The target was a PTS EIIB type-2 domain-containing protein, with the sequence: MKHVAVVCGAGVATSSVIRKRIEAHYDVRKIDVNVTQATVMDLLSPQFSADAIVTTVTIPTSIGIPQLSGMPLLLGTDSRVTFEALDQLLGFTSRREDPQA

The starting antibody Fv, numbered sequentially along each chain, was: VH: QVQLQQSGPRLVRPSQTLSLTCAISGDSSSGTIKIDSWIRQSPSRGLEWLGRTSTGYEVTNDYAVSVKSRITVNPDTSRNQFTLQLNSVTPEDTALYYCARFSLTDPDNPEEYWGQGTLVTVSS VL: QSALTQPASVSGSPGQSITISCTGTSSFVGDDDLVTWYQQHPDKAPKVLLYYDDFRASGVSSRFSGSKSGNTASLTISGLQAEDQADYHCSSILIDGTEVFGGGTKLTVL

The predicted pose of the binder on its target:
Amino acid sequence: MKHVAVVCGAGVATSSVIRKRIEAHYDVRKIDVNVTQATVMDLLSPQFSADAIVTTVTIPTSIGIPQLSGMPLLLGTDSRVTFEALDQLLGFTSRREDPQA
Amino acid sequence: QVQLQQSGPRLVRPSQTLSLTCAISGDSSSGTIKIDSWIRQSPSRGLEWLGRTSTGYEVTNDYAVSVKSRITVNPDTSRNQFTLQLNSVTPEDTALYYCARFSLTDPDNPEEYWGQGTLVTVSS
Amino acid sequence: QSALTQPASVSGSPGQSITISCTGTSSFVGDDDLVTWYQQHPDKAPKVLLYYDDFRASGVSSRFSGSKSGNTASLTISGLQAEDQADYHCSSILIDGTEVFGGGTKLTVL
């Protein structure tokens, strides 16, 4: 089961929005993904692990976990592009429907 | 206090271009993410989103399918304004036009402000 | 054009609770669950009540609450008051980035 950590600054409410959107995206597709909310301090723990981070704040690349901005999911303006990128990071087949000529 | 002040013509003839401006005052936040939208309201169709321009994250524009071929929303961040241009208007474009700004100063502080509305009549 | 279905009208008495529904056109709209609720008094611009299904806007009474299940969002007004008489709109941003509004609900307080 792949794990996505959602990281926002002090805001628990908006990280919950992002978490719910990611959960709904995979639940509709019947794909099991564990989505958790984490703080920047949680990322510093040597026990922390995730397959991807979706974040609204700046996180050091030295953490070594692939990152995506969560801002498009919170704003709603580029949700498809963001979900496609997340699928690629998690190793799922995510393709736009190719138009038949 | 953030205020949106609309300006533009109230009567436009068919086939002309409808142009409206939304000026934003009292918003001293810079570097924040802003989504600036145009919405219209008519008795027959209710509230109808027309389009938006997004700034502060990446500059993007999105438009409603129904007007996509005729609409442009332009930001002017240096003047804290944004504009609507709707080409080739018909009487079906008669409506009360609103501008709106959605702002995120931080992820837990969403704010949305609406202009006063401009009733635009399209007729000969 | 409404891609979101709301009841045309609802009514309630002072002190009661009422719920206004907002339903998407299909179960496949569920990838976008950002529903915004607006209150609009006569001759006024809409005002946001709730962002993100259930996040109350600053200054909005806790009598207003939201929920979402499947592709149906609900606005609940508890302790109904005369000044709650208004039109209520829902909106959502679809997966392709376009935004849609419901047809609106007129609330009458009897």
């Amino acid at each position: 089961m792949k794990h996505v950590a959602v990281v926002c600054g002090a805001g628990v409410a908006t990280s919950s929005v992002i978490r719910k959107r990611i959960e709904a995206h995979y639940d509709v597709r019947k794909i099991d993904v564990n989505v958790t909310q984490a703080t920047v301090m949680d990322l510093l723990s040597p026990q922390f692990s995730a397959d991807a981070i979706v974040t609204t704040v700046t996180i050091p690349t030295s953490i070594g976990i692939p990152q995506l901005s969560g801002m498009p999911l919170l704003l709603g303006t580029d949700s498809r592009v963001t979900f496609e990128a997340l699928d690629q990071l998690l190793g799922f087949t995510s393709r736009r429907e190719d138009p038949q000529a | 206090q953030v205020q949106l002040q609309q300006s533009g013509p109230r009567l436009v003839r068919p086939s002309q271009t409808l142009s409206l401006t939304c000026a934003i005052s009292g918003d001293s936040s810079s570097g924040t993410i802003k989504i600036d939208s145009w919405i219209r309201q008519s008795p027959s169709r209710g509230l109808e989103w027309l389009g938006r321009t997004s700034t502060g994250y990446e500059v993007t524009n999105d438009y409603a399918v129904s007007v996509k071929s005729r609409i442009t929303v332009n930001p002017d961040t240096s003047r804290n304004q944004f504009t609507l241009q709707l080409n080739s208007v018909t009487p079906e474009d008669t409506a009360l036009y609103y501008c709106a700004r959605f702002s995120l100063t931080d992820p837990d502080n969403p704010e949305e402000y609406w202009g006063q509305g401009t009733l635009v009549t399209v007729s000969s | 054009q409404s891609a979101l279905t709301q009841p045309a009208s609802v009514s309630g008495s002072p002190g009661q609770s009422i719920t206004i529904s907002c339903t998407g056109t299909s179960s496949f709209v569920g990838d976008d669950d950002l529903v915004t609720w607006y209150q609009q008094h006569p001759d006024k611009a809409p005002k946001v009540l709730l962002y993100y299904d259930d996040f109350r806007a600053s200054g909005v009474s806790s009598r207003f609450s939201g929920s979402k299940s499947g592709n149906t969002a609900s606005l609940t007004i508890s302790g109904l008051q005369a000044e709650d008489q208004a039109d209520y709109h829902c909106s959502s941003i679809l997966i392709d980035g376009t935004e849609v509004f419901g047809g609106g609900t007129k609330l009458t307080v009897l």

All structures and outcomes were computational predictions, and no effect on binding was measured by experiment.

The first trial combined VL D31->E with VL I95->L, and the calculation was essentially indifferent. The aspartate had only grazed target R21, and glutamate found no steady partner. Leucine, a hydrophobe of the same size as isoleucine, still rested against target S79 and F83, while packing against R80 gave way to a hydrogen bond between backbones. The starting sequence remained the working design.

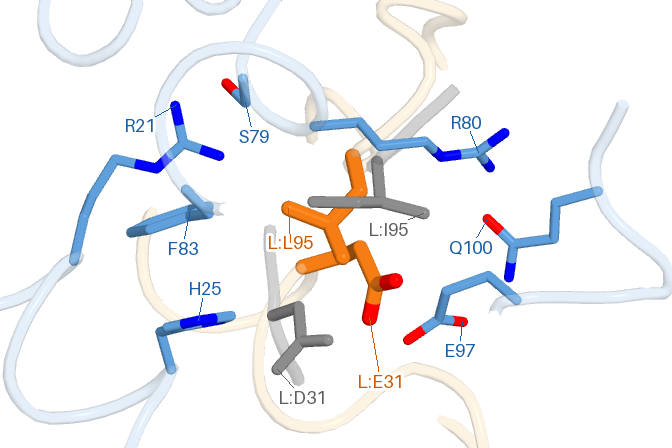
VL I95->L and VL D31->E are shown with old side chains in gray, new ones in orange, and target residues, including R21, S79, R80 and F83, in blue. Here and below, any dashes link polar atoms that lie close in one sampled model; only those that persist from model to model count as bonds in the text.

The second trial, VH S54->L with VH T60->F, was strongly disfavored. The serine had lightly touched target T77, and the threonine target D78. Bulky hydrophobes may have suited this polar edge poorly, but the variant could not be placed reliably, leaving its contacts unknown.

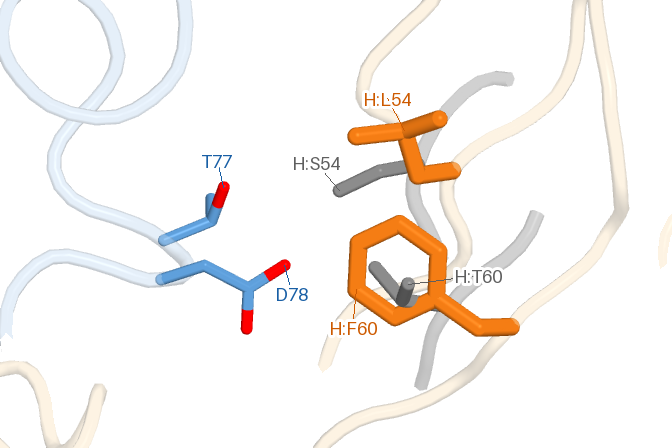
VH S54->L and VH T60->F are overlaid on the earlier pose beside target T77 and D78.

Next came VH I35->T and VL G97->V, which the calculation heavily disfavored. The isoleucine had packed against target L75, while the glycine skimmed target G76 and T77. No dependable complex emerged. A hydroxyl beside a leucine and a branched side chain in place of glycine were both plausible liabilities.

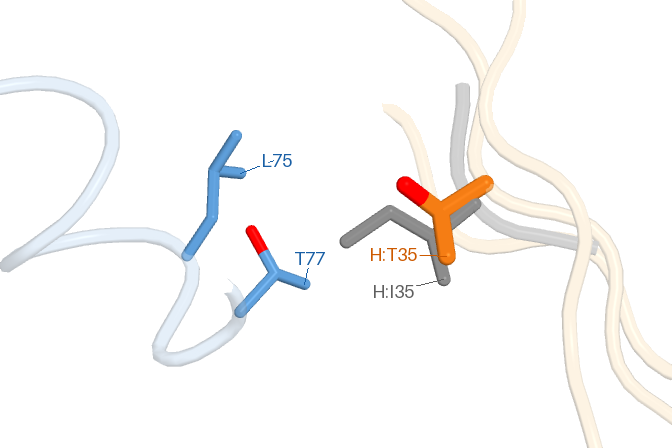
VH I35->T is superimposed on the earlier pose near target L75 and T77.

The fourth trial made the changes VH D108->Y and VL D32->Y and was also strongly disfavored. VH D108 had hydrogen-bonded to target T14 and to the backbone of G11, V12 and T14, at the start of a helix, where exposed amide groups typically welcome a carboxylate. VL D32 had formed a salt bridge with target R21. The tyrosines removed both charges, and either loss could explain why the binding mode became uncertain.

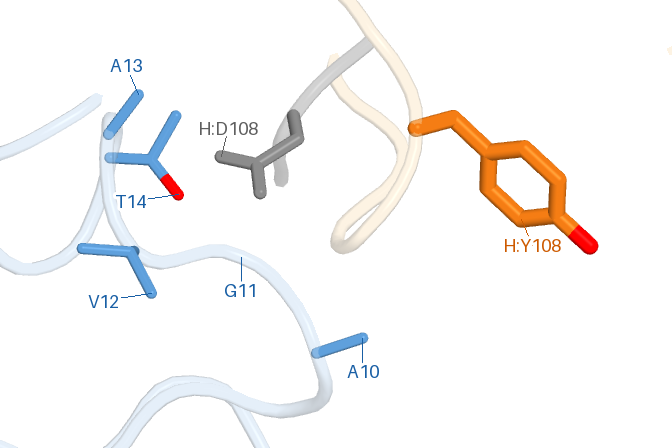
VH D108->Y is laid onto the earlier pose alongside target A10 through T14.

In the fifth trial, VH I35->V with VL D96->T was favored by the calculation. Valine preserved the contact with target L75, and threonine packed against target R80, where aspartate had made no lasting contact. The backbone of VL D32 also gained a hydrogen bond to target R21. Because valine resembles the threonine tried earlier at VH 35 but lacks its hydroxyl, the result suggested a nonpolar preference there, although neither change was tested alone. Both new residues entered the working design.

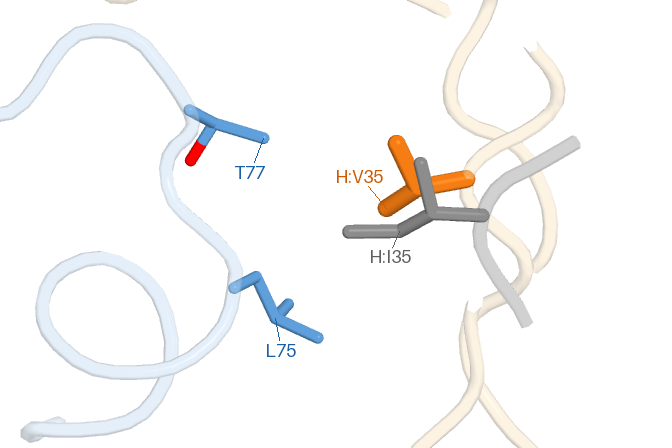
VH I35->V is shown with target L75 and T77.

Pairing VL D33->W with VL T96->K was sharply disfavored. The first change put a large ring at a position with no steady target contact, and the second replaced the threonine lying against target R80 with a positive charge. Repulsion from that arginine was possible, but there was no trustworthy model in which to check it.

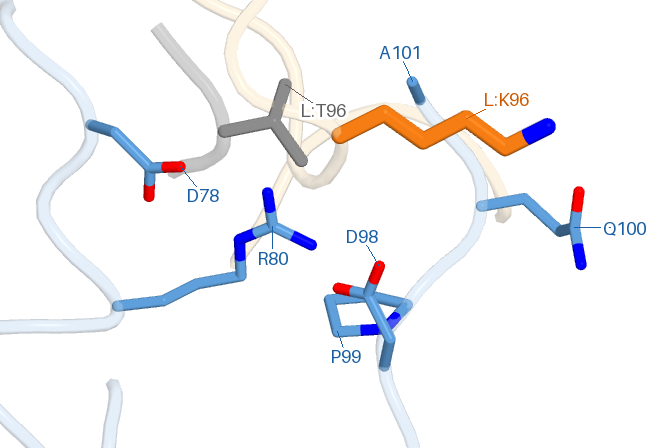
VL T96->K is overlaid on the earlier pose near target D78, R80 and D98 through A101.

The seventh trial, VH D108->H with VL F28->I, was disfavored by a wide margin. In the working design, the aspartate had hydrogen-bonded to target T14 and the G11 backbone, whereas the phenylalanine had no stable contact with the target. The variant had no well-defined placement. This again suggested a need for the carboxylate, though an effect of VL I28 on its own loop could not be excluded.

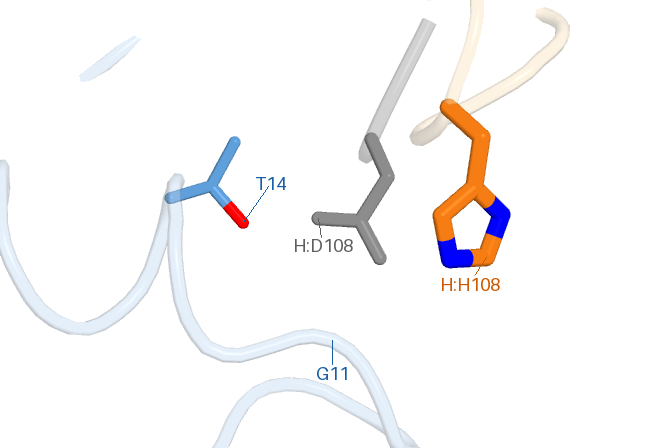
VH D108->H is superimposed on the earlier pose beside target G11 and T14.

The changes VH F102->Y and VL D31->Q were strongly disfavored together. The phenylalanine had lain against target L75, and the aspartate had just reached target A24. Tyrosine may have brought a hydroxyl into nonpolar surroundings, but the predicted complex was too uncertain to show this or to clear the glutamine.

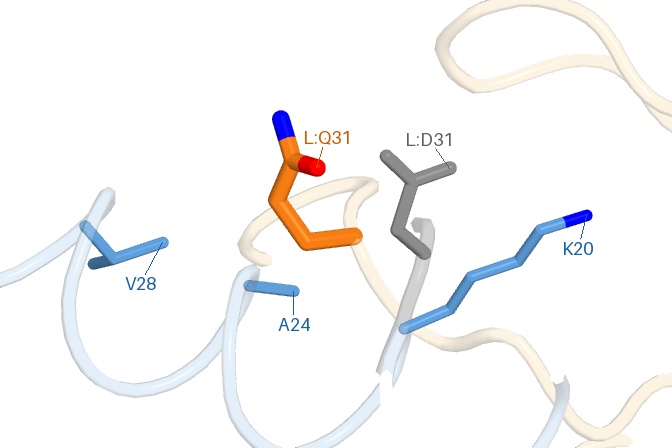
VL D31->Q is shown with target K20, A24 and V28.

The ninth trial introduced VH K34->R and VL D31->P, and the calculation favored it. Neither residue at VH 34 steadily touched the target. Proline packed against target V28, where aspartate had merely brushed A24, and its rigid, nonpolar ring may have settled the loop against this helix. Neighboring VL D32 gained packing and a hydrogen bond with target H25, and VH Y57 gained contact with target M71. Both changes were carried forward, their separate contributions unresolved.

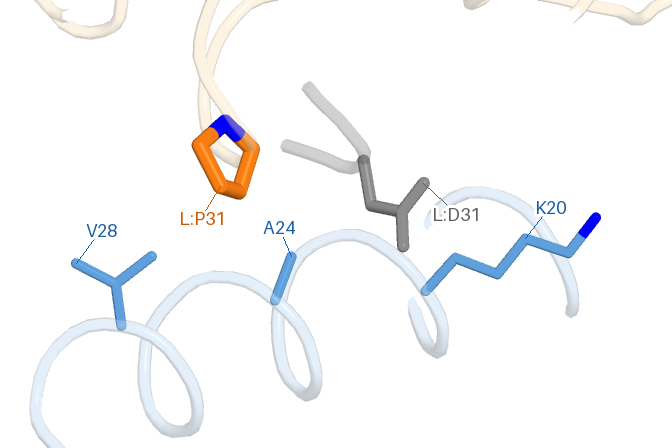
VL D31->P is shown beside target K20, A24 and V28.

The tenth trial, VL P31->N with VL L34->Q, was heavily disfavored. Polar amides replaced the proline against target V28 and the leucine against target R21, and no reliable arrangement was found. Loss of nonpolar packing along the helix was a reasonable explanation, since even arginine offers a hydrocarbon stem to a neighboring leucine.

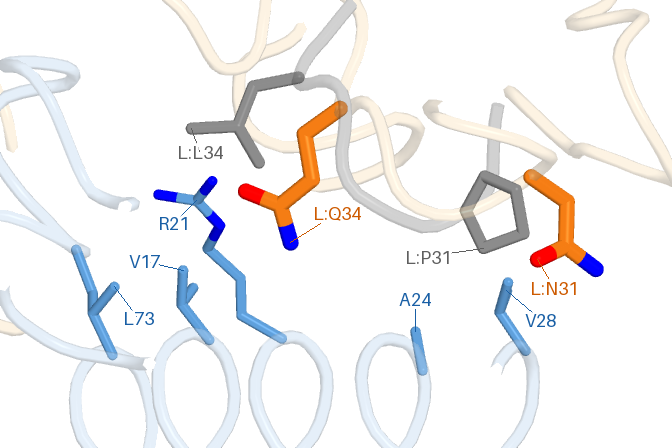
VL P31->N and VL L34->Q are laid onto the earlier pose near target V17, R21, A24 and V28.

Combining VH P107->N with VL I95->S was disfavored, though less severely. The proline backbone had hydrogen-bonded to target T14, whereas asparagine only grazed A10, and adjacent VH D108 lost its packing against target G11. Serine kept the backbone hydrogen bond between VL 95 and target S79 but gave up isoleucine's packing against S79, R80 and F83. As leucine had been tolerated earlier, the missing hydrophobic bulk probably contributed.

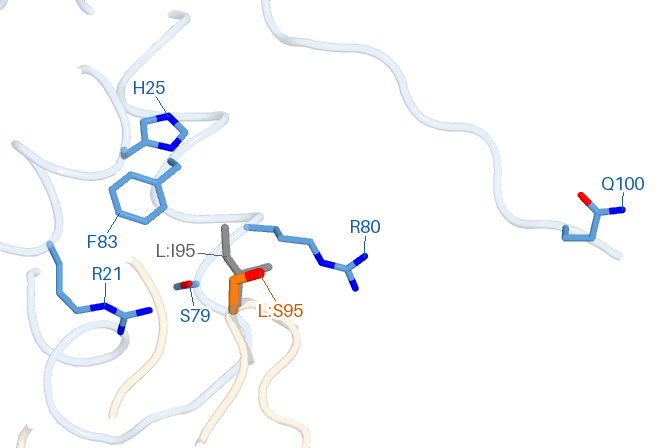
VL I95->S is shown among target residues including S79, R80 and F83.

In the twelfth trial, VH Y57->R and VL Y52->R were strongly disfavored by the calculation. VH Y57 had covered target S69, M71 and P72 and hydrogen-bonded to S69. VL Y52 had rested on target V17 and L74 and hydrogen-bonded to the L74 backbone. The arginines could not be positioned with confidence, and flexible, charged side chains were presumably poor substitutes for rings on these largely hydrophobic surfaces.

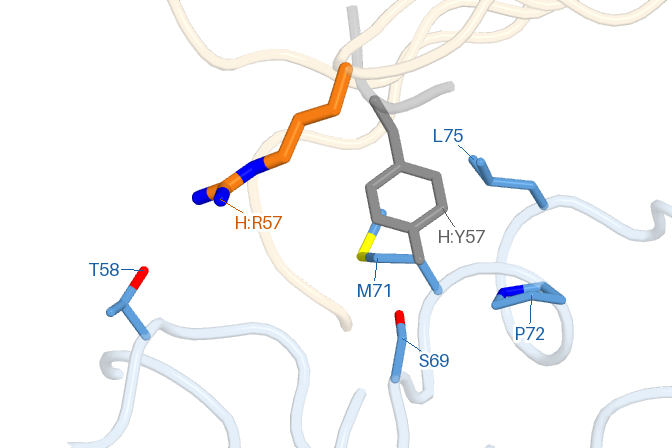
VH Y57->R is overlaid on the earlier pose near target S69, M71, P72 and L75.

The next pair, VH F102->D and VL I95->W, was likewise sharply disfavored. By this stage the phenylalanine only brushed target L74 and L75, but aspartate would have brought a charge near those leucines. Tryptophan may have been too large for isoleucine's place against target S79, R80 and F83. Without a credible complex, both explanations remained conjecture.

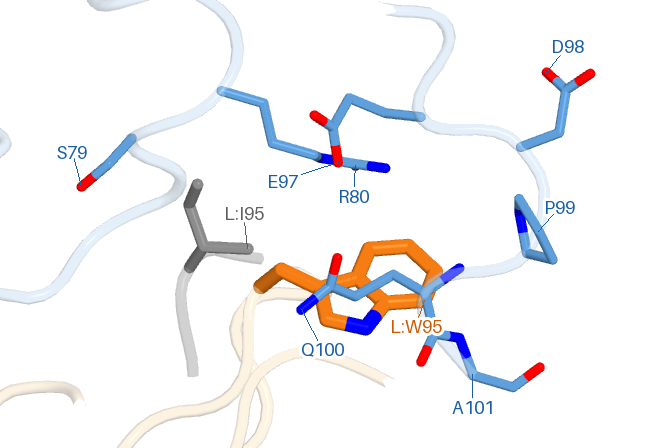
VL I95->W is superimposed on the earlier pose beside target S79, R80 and E97 through A101.

The fourteenth trial joined VH Y57->W to VL G97->L and was disfavored by a large margin. Tryptophan enlarged the ring lying over target M71 and P72 and removed the hydroxyl available to S69. Leucine added bulk where glycine had skirted target G76, T77 and D78. The new contacts could not be established, but crowding would fit the results with both leucine and valine at VL 97.

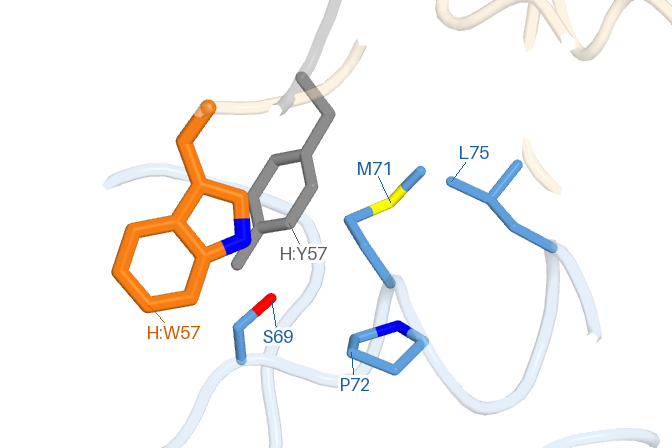
VH Y57->W is laid onto the earlier pose with target S69, M71, P72 and L75.

The fifteenth trial, VH G56->D with VH P107->Y, was favored by the calculation. Neither new residue held a steady target contact, and the proline's backbone hydrogen bond to target T14 disappeared. Elsewhere, VH D108 shifted its packing from target G11 to V12, and VL F55 gained contact with target T14 and V17. Contacts at the changed positions did not explain the gain, which may have been indirect. Both changes were retained.

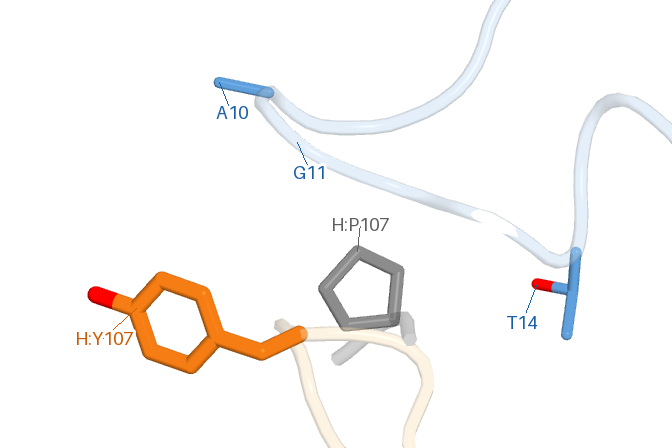
VH P107->Y is shown with target A10, G11 and T14.

The best design overall thus carried VH K34->R, I35->V, G56->D and P107->Y, together with VL D31->P and D96->T. The calculation strongly favored it over the start and modeled its interface with confidence.

Its sequence was: VH: QVQLQQSGPRLVRPSQTLSLTCAISGDSSSGTIRVDSWIRQSPSRGLEWLGRTSTDYEVTNDYAVSVKSRITVNPDTSRNQFTLQLNSVTPEDTALYYCARFSLTDYDNPEEYWGQGTLVTVSS VL: QSALTQPASVSGSPGQSITISCTGTSSFVGPDDLVTWYQQHPDKAPKVLLYYDDFRASGVSSRFSGSKSGNTASLTISGLQAEDQADYHCSSILITGTEVFGGGTKLTVL

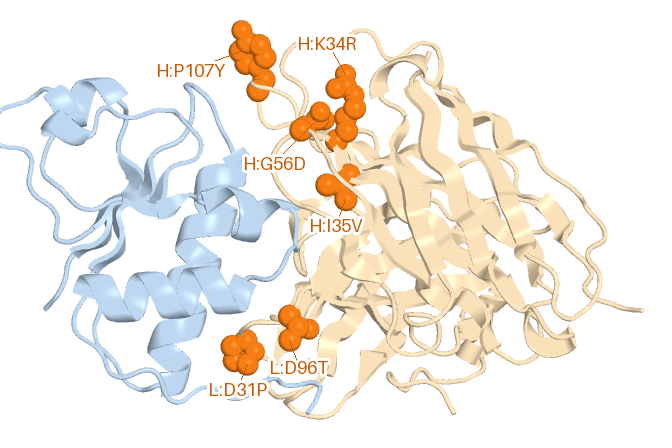
The whole final complex is shown with the target in pale blue, the binder in pale orange, and side chains that differ from the start as orange spheres.

Taken together, the predictions favored a binder that covered target M71, P72, L74 and L75 with aliphatic side chains at VH 33, 35 and 104 and with tyrosines, able both to pack and to hydrogen-bond, at VH 57 and VL 52. They favored aspartate at VH 108 facing the helix start at target A13 and T14, with VL F55 packed alongside. From target R21 to V28, the preferred partners were nonpolar VL P31 and L34 and hydrogen-bonding VL D32. Target S79, R80 and F83 were best met by a medium-sized hydrophobe at VL 95 and threonine at VL 96, while VL I93 lay against target G76.

The calculation disfavored designs that replaced VH D108 with a ring, put polar or charged groups at the hydrophobic contacts, placed lysine near target R80, or added bulk at VH 54, VH 60 or VL 97 beside the target's G76 to D78 loop. Because every trial paired two changes, these preferences of individual positions remained inferences about predicted binding.